The target is a cytoplasmic protein from Streptococcus.

Target sequence: MEIIDNLKLKKDFVGKFFYEQLGQAPRRVNGEAGNYQRHIVNNEKHGVFHIITPALSQTFQFDDELEIDGDCFFLEDTAWNGQDVAPAMNVLAKGFKRVGGNK

Starting minibinder sequence: NETRNNLRWLLMSWAEDPENKELAKKYGDKIIDFLEEYVERKKEERRKKGESADNLRALFEDVLKELEEKESKDSEVHRLAISMLKDALGQ

Predicted starting complex, target first:
């Protein structure tokens, strides 16, 4: 999967975050259909925001503390589909890692 | 509207770098106003040619190229806008 076409965000800007739940994933990212996931997360810096990834084999629980694994990119609001309740920062990433260790 | 919201998030990412944090506080609104004008003009130019105006990275590349060609000796906002665009483009 190639996501380098999006504008880069500094990983420290996104920061560490806490997992909330899956949301409604977009059917297309950068015009490419795929099996994506929308992860709804939060931290003190940004409040609630969304991270779009390819489908991950791992599942996460409410309040898992995570950070982005690898590069992260800005995803335009117009890439979301479904029923958003409020404007939020949208991030495109390949996956997560748990803060402080593997799992 | 949407352009401005996108620029605000990118400004905040740019400001994560300590050397840009105080500059974002002082010049942030001016940088956003400046870039919004260029981005919206590039979007309109693409629409008039029948091209997509939805690829923000391509728009930023076009704006950066134009800004670097038009270097303003007296504009701190111009210089900072270039810095922010380069950061967002990974340059």
């Amino acid at each position: 999967m190639e996501i380098i076409d999006n504008l880069k965000l500094k990983k420290d800007f996104v920061g560490k975050f806490f997992y909330e739940q899956l949301g409604q994933a977009p059917r297309r990212v950068n015009g490419e259909a795929g099996n994506y996931q929308r992860h709804i997360v939060n931290n003190e810096k940004h409040g609630v925001f969304h991270i779009i990834t390819p489908a991950l084999s791992q599942t996460f629980q409410f309040d898992d503390e995570l950070e982005i694994d690898g590069d992260c990119f800005f995803l335009e609001d117009t890439a979301w589909n479904g029923q958003d309740v409020a404007p939020a920062m949208n991030v495109l990433a390949k996956g997560f890692k748990r803060v402080g260790g593997n799992k | 509207n949407e352009t401005r919201n996108n620029l605000r998030w990118l400004l905040m990412s740019w400001a994560e770098d300590p050397e840009n944090k105080e500059l974002a506080k002082k010049y942030g609104d001016k940088i956003i106003d400046f870039l919004e004008e260029y981005v919206e003009r590039k979007k309109e130019e693409r629409r008039k040619k029948g091209e997509s105006a939805d690829n923000l990275r391509a728009l930023f590349e076009d704006v950066l190229k134009e800004l670097e060609e038009k270097e303003s000796k007296d504009s701190e906002v111009h210089r900072l806008a270039i810095s922010m665009l380069k950061d967002a483009l990974g340059q």

All structures and outcomes are computed rather than measured, with the effects of substitutions inferred from predictions of the interface.

Round 1. What happens on changing leucine 56 to isoleucine and arginine 57 to tryptophan, in the binder's helix 3?

Result: Predicted binding is greatly reduced, so the starting design remains the baseline, the design on which substitutions are made. Leu56 rests against target Leu7 and Phe74, and Arg57 against target Asp5 and Leu7. The variant cannot be placed reliably, leaving its contacts unknown.

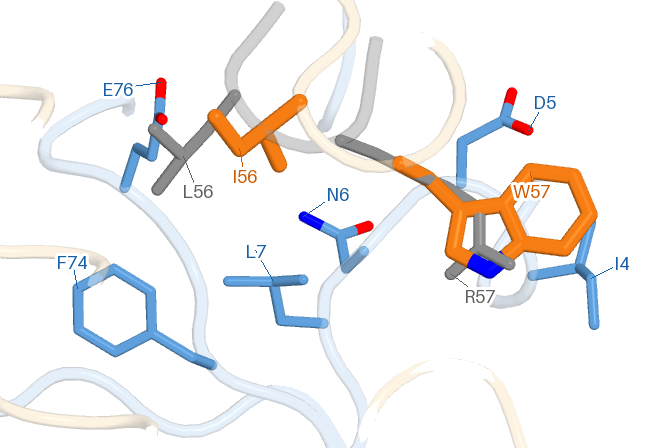
Leucine 56 to isoleucine and arginine 57 to tryptophan near target Asp5, Leu7 and Phe74, with old side chains gray, new ones orange and target residues blue. Here and below, any dashes link polar atoms that lie close in one sampled model; the text counts only contacts that most of the models share.

Round 2. What about glutamate 16 to phenylalanine in helix 1, with alanine 88 to arginine in helix 4?

Result: The modelled interaction gets much weaker, with no dependable placement. Phenylalanine cannot keep Glu16's salt bridge to target Lys45. Arginine may also be unwelcome where Ala88 forms a backbone hydrogen bond with the target's positive Lys8.

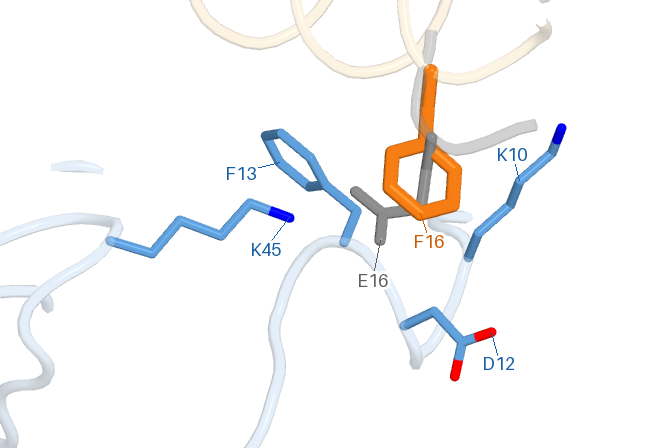
Glutamate 16 to phenylalanine, near target Phe13 and Lys45.

Round 3. How do glutamate 2 to methionine and tryptophan 9 to arginine, both in helix 1, fare?

Result: Predicted binding is essentially unchanged, and neither is kept. Met2 removes a like charge near target Glu76 and touches target Asp77 and Thr78. Arg9 preserves tryptophan's contacts with target Phe74 and Met89, adding hydrogen bonds to the target backbone at Pro87 and Ala88. Extra contacts need not bring a gain.

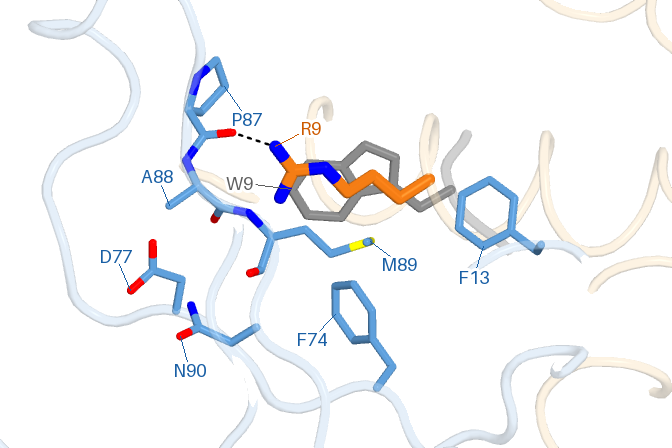
Tryptophan 9 to arginine, near target Phe74, Pro87, Ala88 and Met89.

Round 4. What if helix 3 takes leucine 56 to phenylalanine and phenylalanine 60 to leucine?

Result: Predicted affinity is lower, and the variant's position is uncertain. Both original residues touch target Leu7. The swap preserves composition, suggesting that the placement of hydrophobic bulk matters.

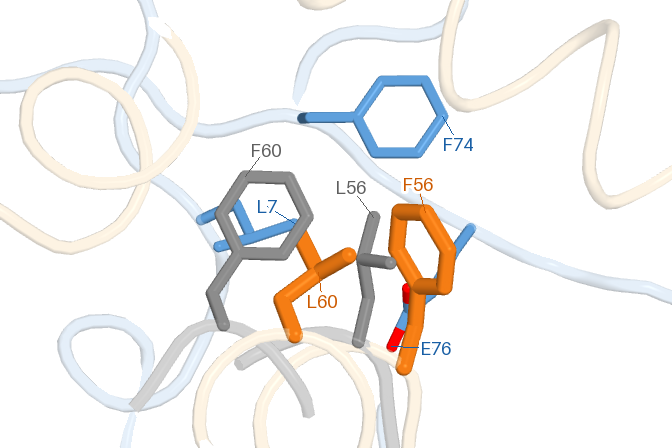
Leucine 56 to phenylalanine and phenylalanine 60 to leucine, near target Leu7 and Phe74.

Round 5. What follows from aspartate 17 to glutamine in a loop and aspartate 87 to lysine in helix 4?

Result: Predicted binding falls sharply, with no trustworthy arrangement. Both aspartates contact target Lys10, Asp87 through a salt bridge. Removing their negative charges and adding a positive one probably disfavors that lysine.

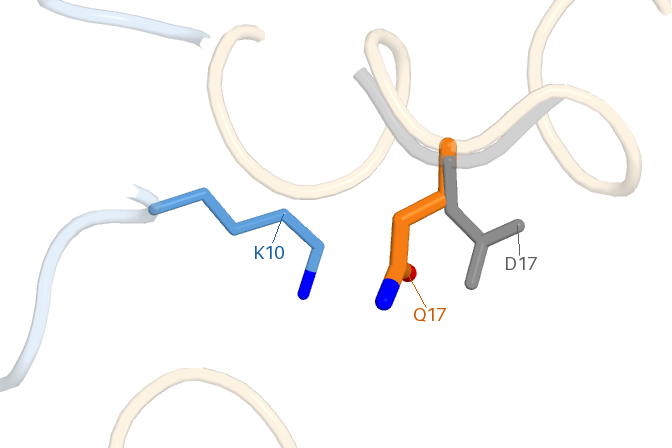
Aspartate 17 to glutamine near target Lys10, with the variant laid onto the baseline's pose.

Round 6. How does the design respond to glutamate 16 to arginine and leucine 56 to glutamate?

Result: Predicted affinity is far lower, and the new contacts are unresolved. Arg16 could repel target Lys45, formerly a salt bridge partner, while Glu56 would bring charge beside the target's hydrophobic Leu7 and Phe74.

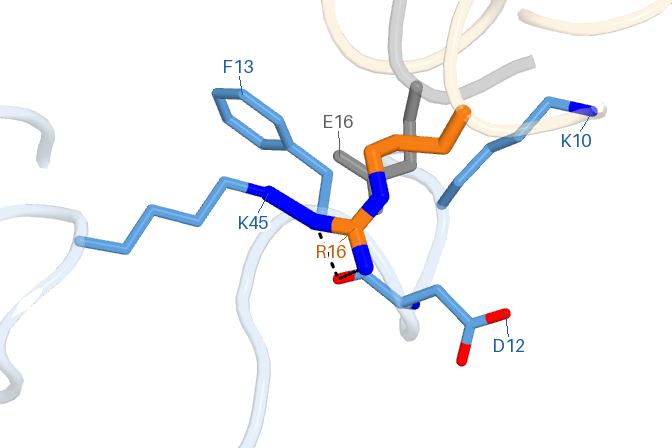
Glutamate 16 to arginine, near target Lys10 and Lys45.

Round 7. What about aspartate 17 to glutamate with leucine 56 to asparagine?

Result: The modelled interaction gets weaker. The acid beside target Lys10 lengthens, and a polar amide replaces the leucine against target Leu7 and Phe74. Without a reliable structure, the cause stays open.

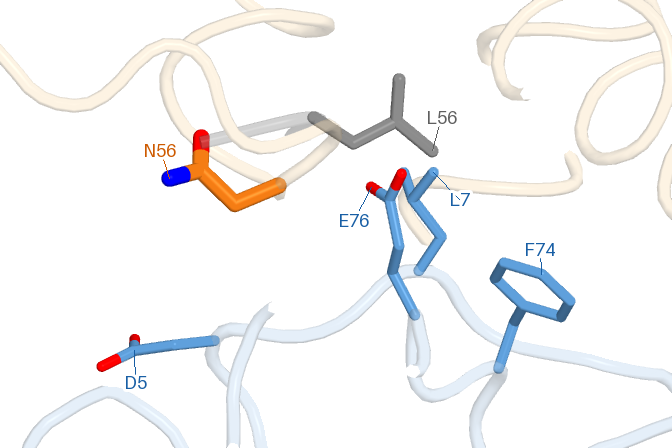
Leucine 56 to asparagine, near target Leu7, Phe74 and Glu76.

Round 8. What comes of aspartate 54 to phenylalanine, in a loop, with arginine 57 to tryptophan?

Result: Predicted binding is about the same, so the baseline stays. Asp54 only grazes target Glu76, and Phe54 finds no lasting partner. Trp57 keeps arginine's contacts and adds target Asn6, while binder Ser13 gains target Leu9. This tolerance of tryptophan casts suspicion on Ile56 in round 1.

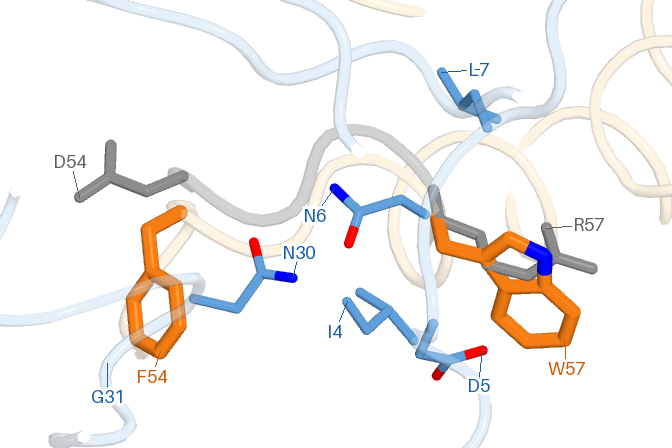
Aspartate 54 to phenylalanine and arginine 57 to tryptophan, with target Asp5, Asn6 and Leu7.

Round 9. How do glutamate 2 to arginine and leucine 56 to histidine fare?

Result: Predicted binding is improved, and both enter the baseline. Arg2 replaces a like charge near target Glu76 with a salt bridge. His56 hydrogen bonds to the same glutamate and still touches target Leu7. Complementing this acid plausibly outweighs the contacts with target Phe74 lost at binder positions 10 and 56.

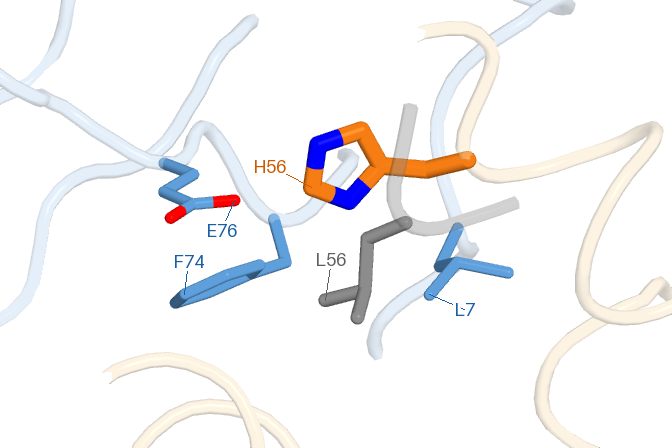
Leucine 56 to histidine, near target Leu7, Phe74 and Glu76.

Round 10. What if helix 1 takes asparagine 5 to glutamine and serine 13 to asparagine?

Result: Predicted affinity is higher, and both are carried forward. Position 5 has no lasting target contact either way. Asn13, like serine, lies against target Leu9 and Phe13 and hydrogen bonds to the backbone of target Lys10. Binder Trp9 gains target Ala88 but loses target Phe13, and Arg2 loses its salt bridge. These shifts do not clearly explain the gain.

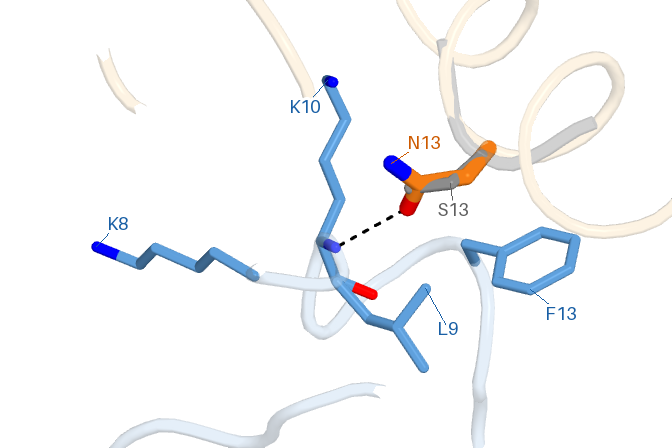
Serine 13 to asparagine, near target Leu9, Lys10 and Phe13.

Round 11. What follows from arginine 2 to leucine and methionine 12 to threonine, in helix 1?

Result: Predicted binding is reduced. Arg2 only brushes target Glu76, whereas Leu2 meets target Asp77. Thr12 still touches target Phe13, though perhaps less snugly than the longer, flexible methionine. Elsewhere, binder Glu16 loses target Asp12, and binder Lys43 in helix 2 gains a salt bridge to target Glu76.

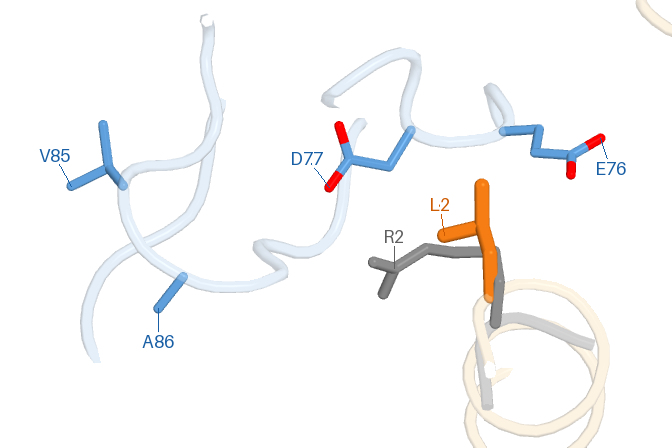
Arginine 2 to leucine, near target Glu76 and Asp77.

Round 12. What if arginine 2 to leucine comes with alanine 88 to glutamine instead?

Result: The modelled interaction weakens. Leu2 touches target Glu76, Gln88 largely gives up alanine's contacts with target Leu7 and Lys8, and binder Glu16 loses target Lys10. Leu2 features in two successive setbacks, but neither isolates it.

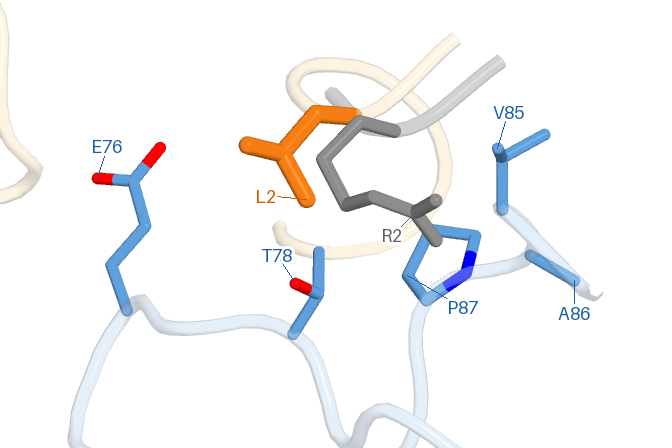
Arginine 2 to leucine, near target Glu76 and Thr78.

Round 13. What about glutamate 51 to leucine, in a loop, with phenylalanine 60 to leucine?

Result: Predicted affinity drops. Neither residue at 51 engages the target consistently. Leu60 still reaches target Leu7, but binder Ala88 no longer does, so the larger aromatic ring may better support this hydrophobic cluster.

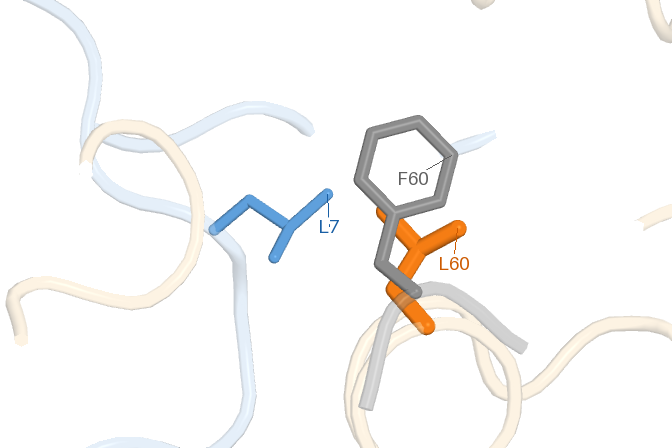
Phenylalanine 60 to leucine, near target Leu7.

Round 14. How does the design respond to asparagine 6 to histidine in helix 1 and alanine 88 to tyrosine?

Result: Predicted binding is greatly reduced, with no reliable placement. Asn6 lies against target Phe74, and Ala88 against target Leu7. Either new ring might fit poorly there.

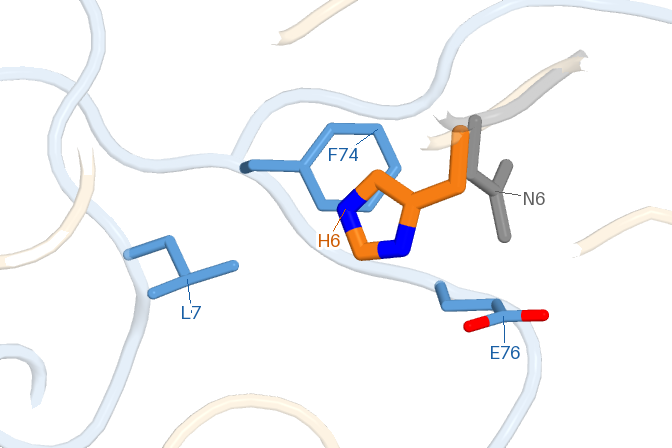
Asparagine 6 to histidine near target Phe74, with the variant laid onto the baseline's pose.

Round 15. What comes of asparagine 6 to serine and asparagine 13 to serine?

Result: The modelled interaction gets much weaker. Ser6 still touches target Phe74, and Ser13 keeps target Leu9, Phe13 and the hydrogen bond to the Lys10 backbone. The contacts do not explain the loss, although shorter side chains may fill these sites less well.

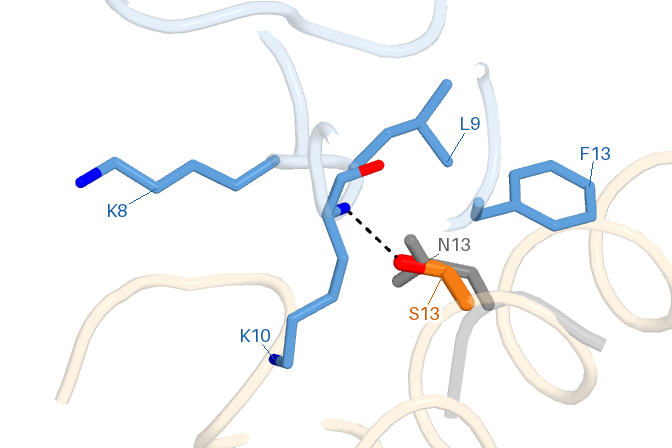
Asparagine 13 to serine, near target Leu9, Lys10 and Phe13.

Round 16. What happens with tryptophan 9 to arginine and asparagine 13 to aspartate?

Result: Predicted affinity is far lower, and the arrangement is uncertain. Trp9 covers target Phe74, Ala88 and Met89, but round 3 tolerates arginine there, making Asp13 the likelier cause. Unlike serine or asparagine, a charged aspartate side chain cannot donate a hydrogen bond to the target backbone.

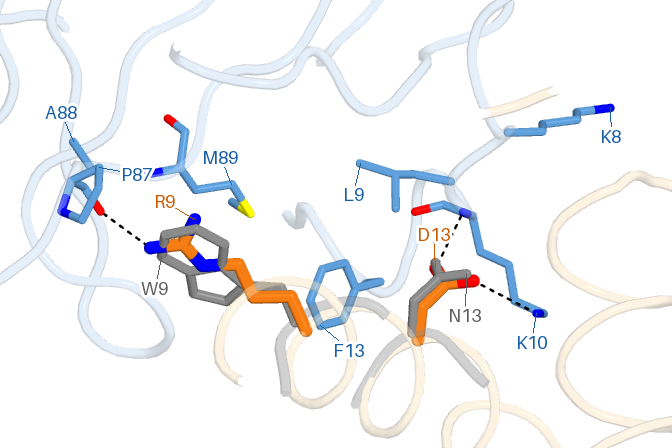
Tryptophan 9 to arginine and asparagine 13 to aspartate, near target Lys10, Phe13 and Met89.

Round 17. How do methionine 12 to phenylalanine and asparagine 13 to lysine fare?

Result: Predicted binding drops steeply, leaving no dependable structure. Both original residues touch target Phe13. A rigid ring could crowd it, or the long, positive lysine could be a poor neighbor for target Lys10.

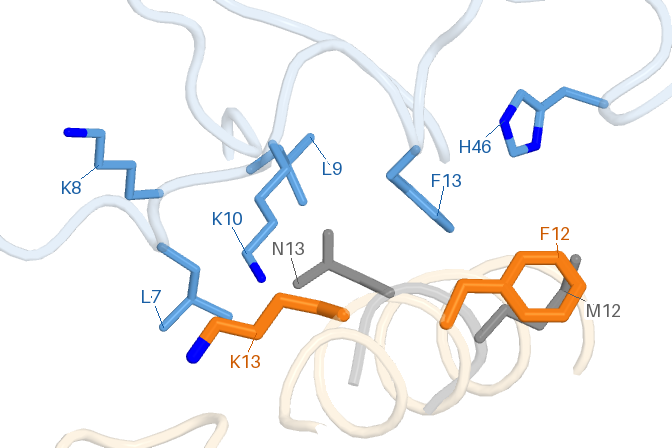
Methionine 12 to phenylalanine and asparagine 13 to lysine, near target Lys10 and Phe13.

Round 18. What about histidine 56 to asparagine with alanine 88 to leucine?

Result: The modelled interaction gets stronger, and both join the baseline. Asn56 loses histidine's hydrogen bond to target Glu76 and has no steady partner, while Leu88 only skims alanine's partners, target Leu7 and Lys8. Binder Lys43 gains a salt bridge to target Glu76, which may help. That bridge also appears in the round 11 setback, so the contacts do not fully explain the gain.

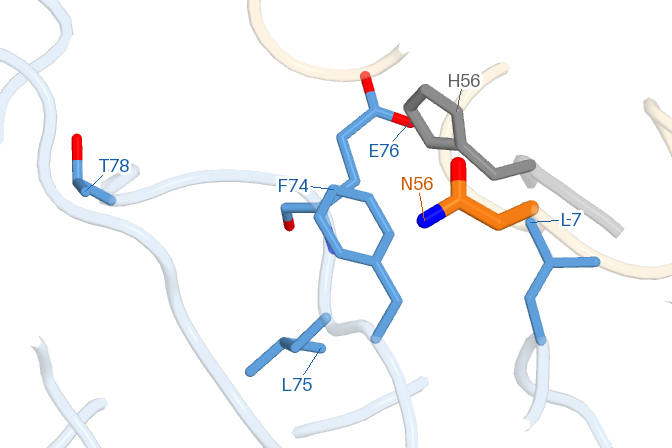
Histidine 56 to asparagine, with target Leu7, Phe74 and Glu76.

Round 19. What follows from tryptophan 9 to tyrosine and phenylalanine 60 to isoleucine?

Result: Predicted affinity is lower. Tyr9 retains target Ala88 and Met89 but loses target Phe74 and Pro87. Ile60 still touches target Leu7, though binder Leu89 no longer does. The smaller side chains probably cover these hydrophobic surfaces less fully.

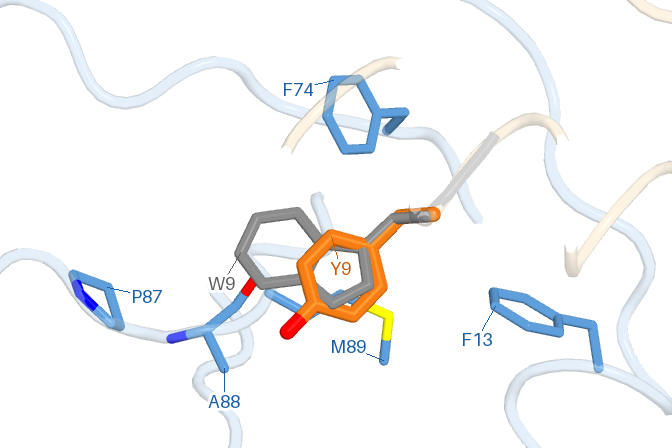
Tryptophan 9 to tyrosine, near target Phe74, Pro87, Ala88 and Met89.

The best design comes from round 18, with predicted binding greatly improved over the start. It carries Arg2, Gln5, Asn13, Asn56 and Leu88.

Final sequence: NRTRQNLRWLLMNWAEDPENKELAKKYGDKIIDFLEEYVERKKEERRKKGESADNNRALFEDVLKELEEKESKDSEVHRLAISMLKDLLGQ

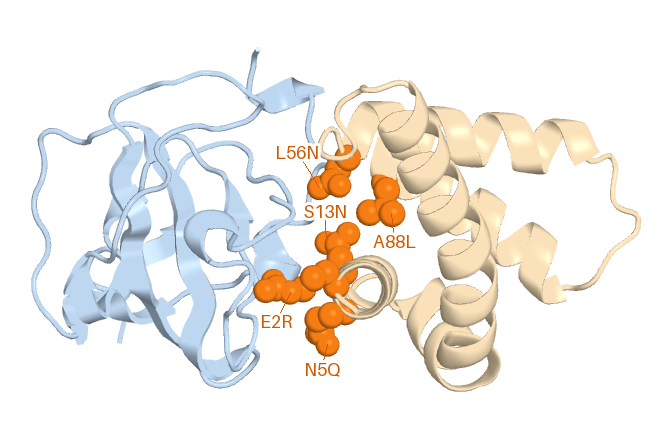
The final complex, with the target pale blue, the binder pale orange and side chains that differ from the start as orange spheres.

The predictions favor a binder that covers the target's hydrophobic patches. In helix 1, a broad ring at Trp9 spans target Phe74, Pro87, Ala88 and Met89, Leu10 meets target Leu7 and Phe74, and flexible Met12 meets target Phe13. Binder Phe60 and Leu89 add nonpolar bulk around target Leu7. Neutral amides suit binder position 6, against target Phe74, and position 13, hydrogen bonded to the backbone of target Lys10.

Around this core, the predictions favor complementary charges: binder Glu16 with target Lys45, binder Asp17 and Asp87 with target Lys10, and binder Lys43 with target Glu76. They disfavor removing or reversing those acids, putting a charge at position 13, or shrinking Phe60. Binder positions 56 and 88 follow no simple rule of size or polarity. Because every round pairs two substitutions, each preference remains an inference.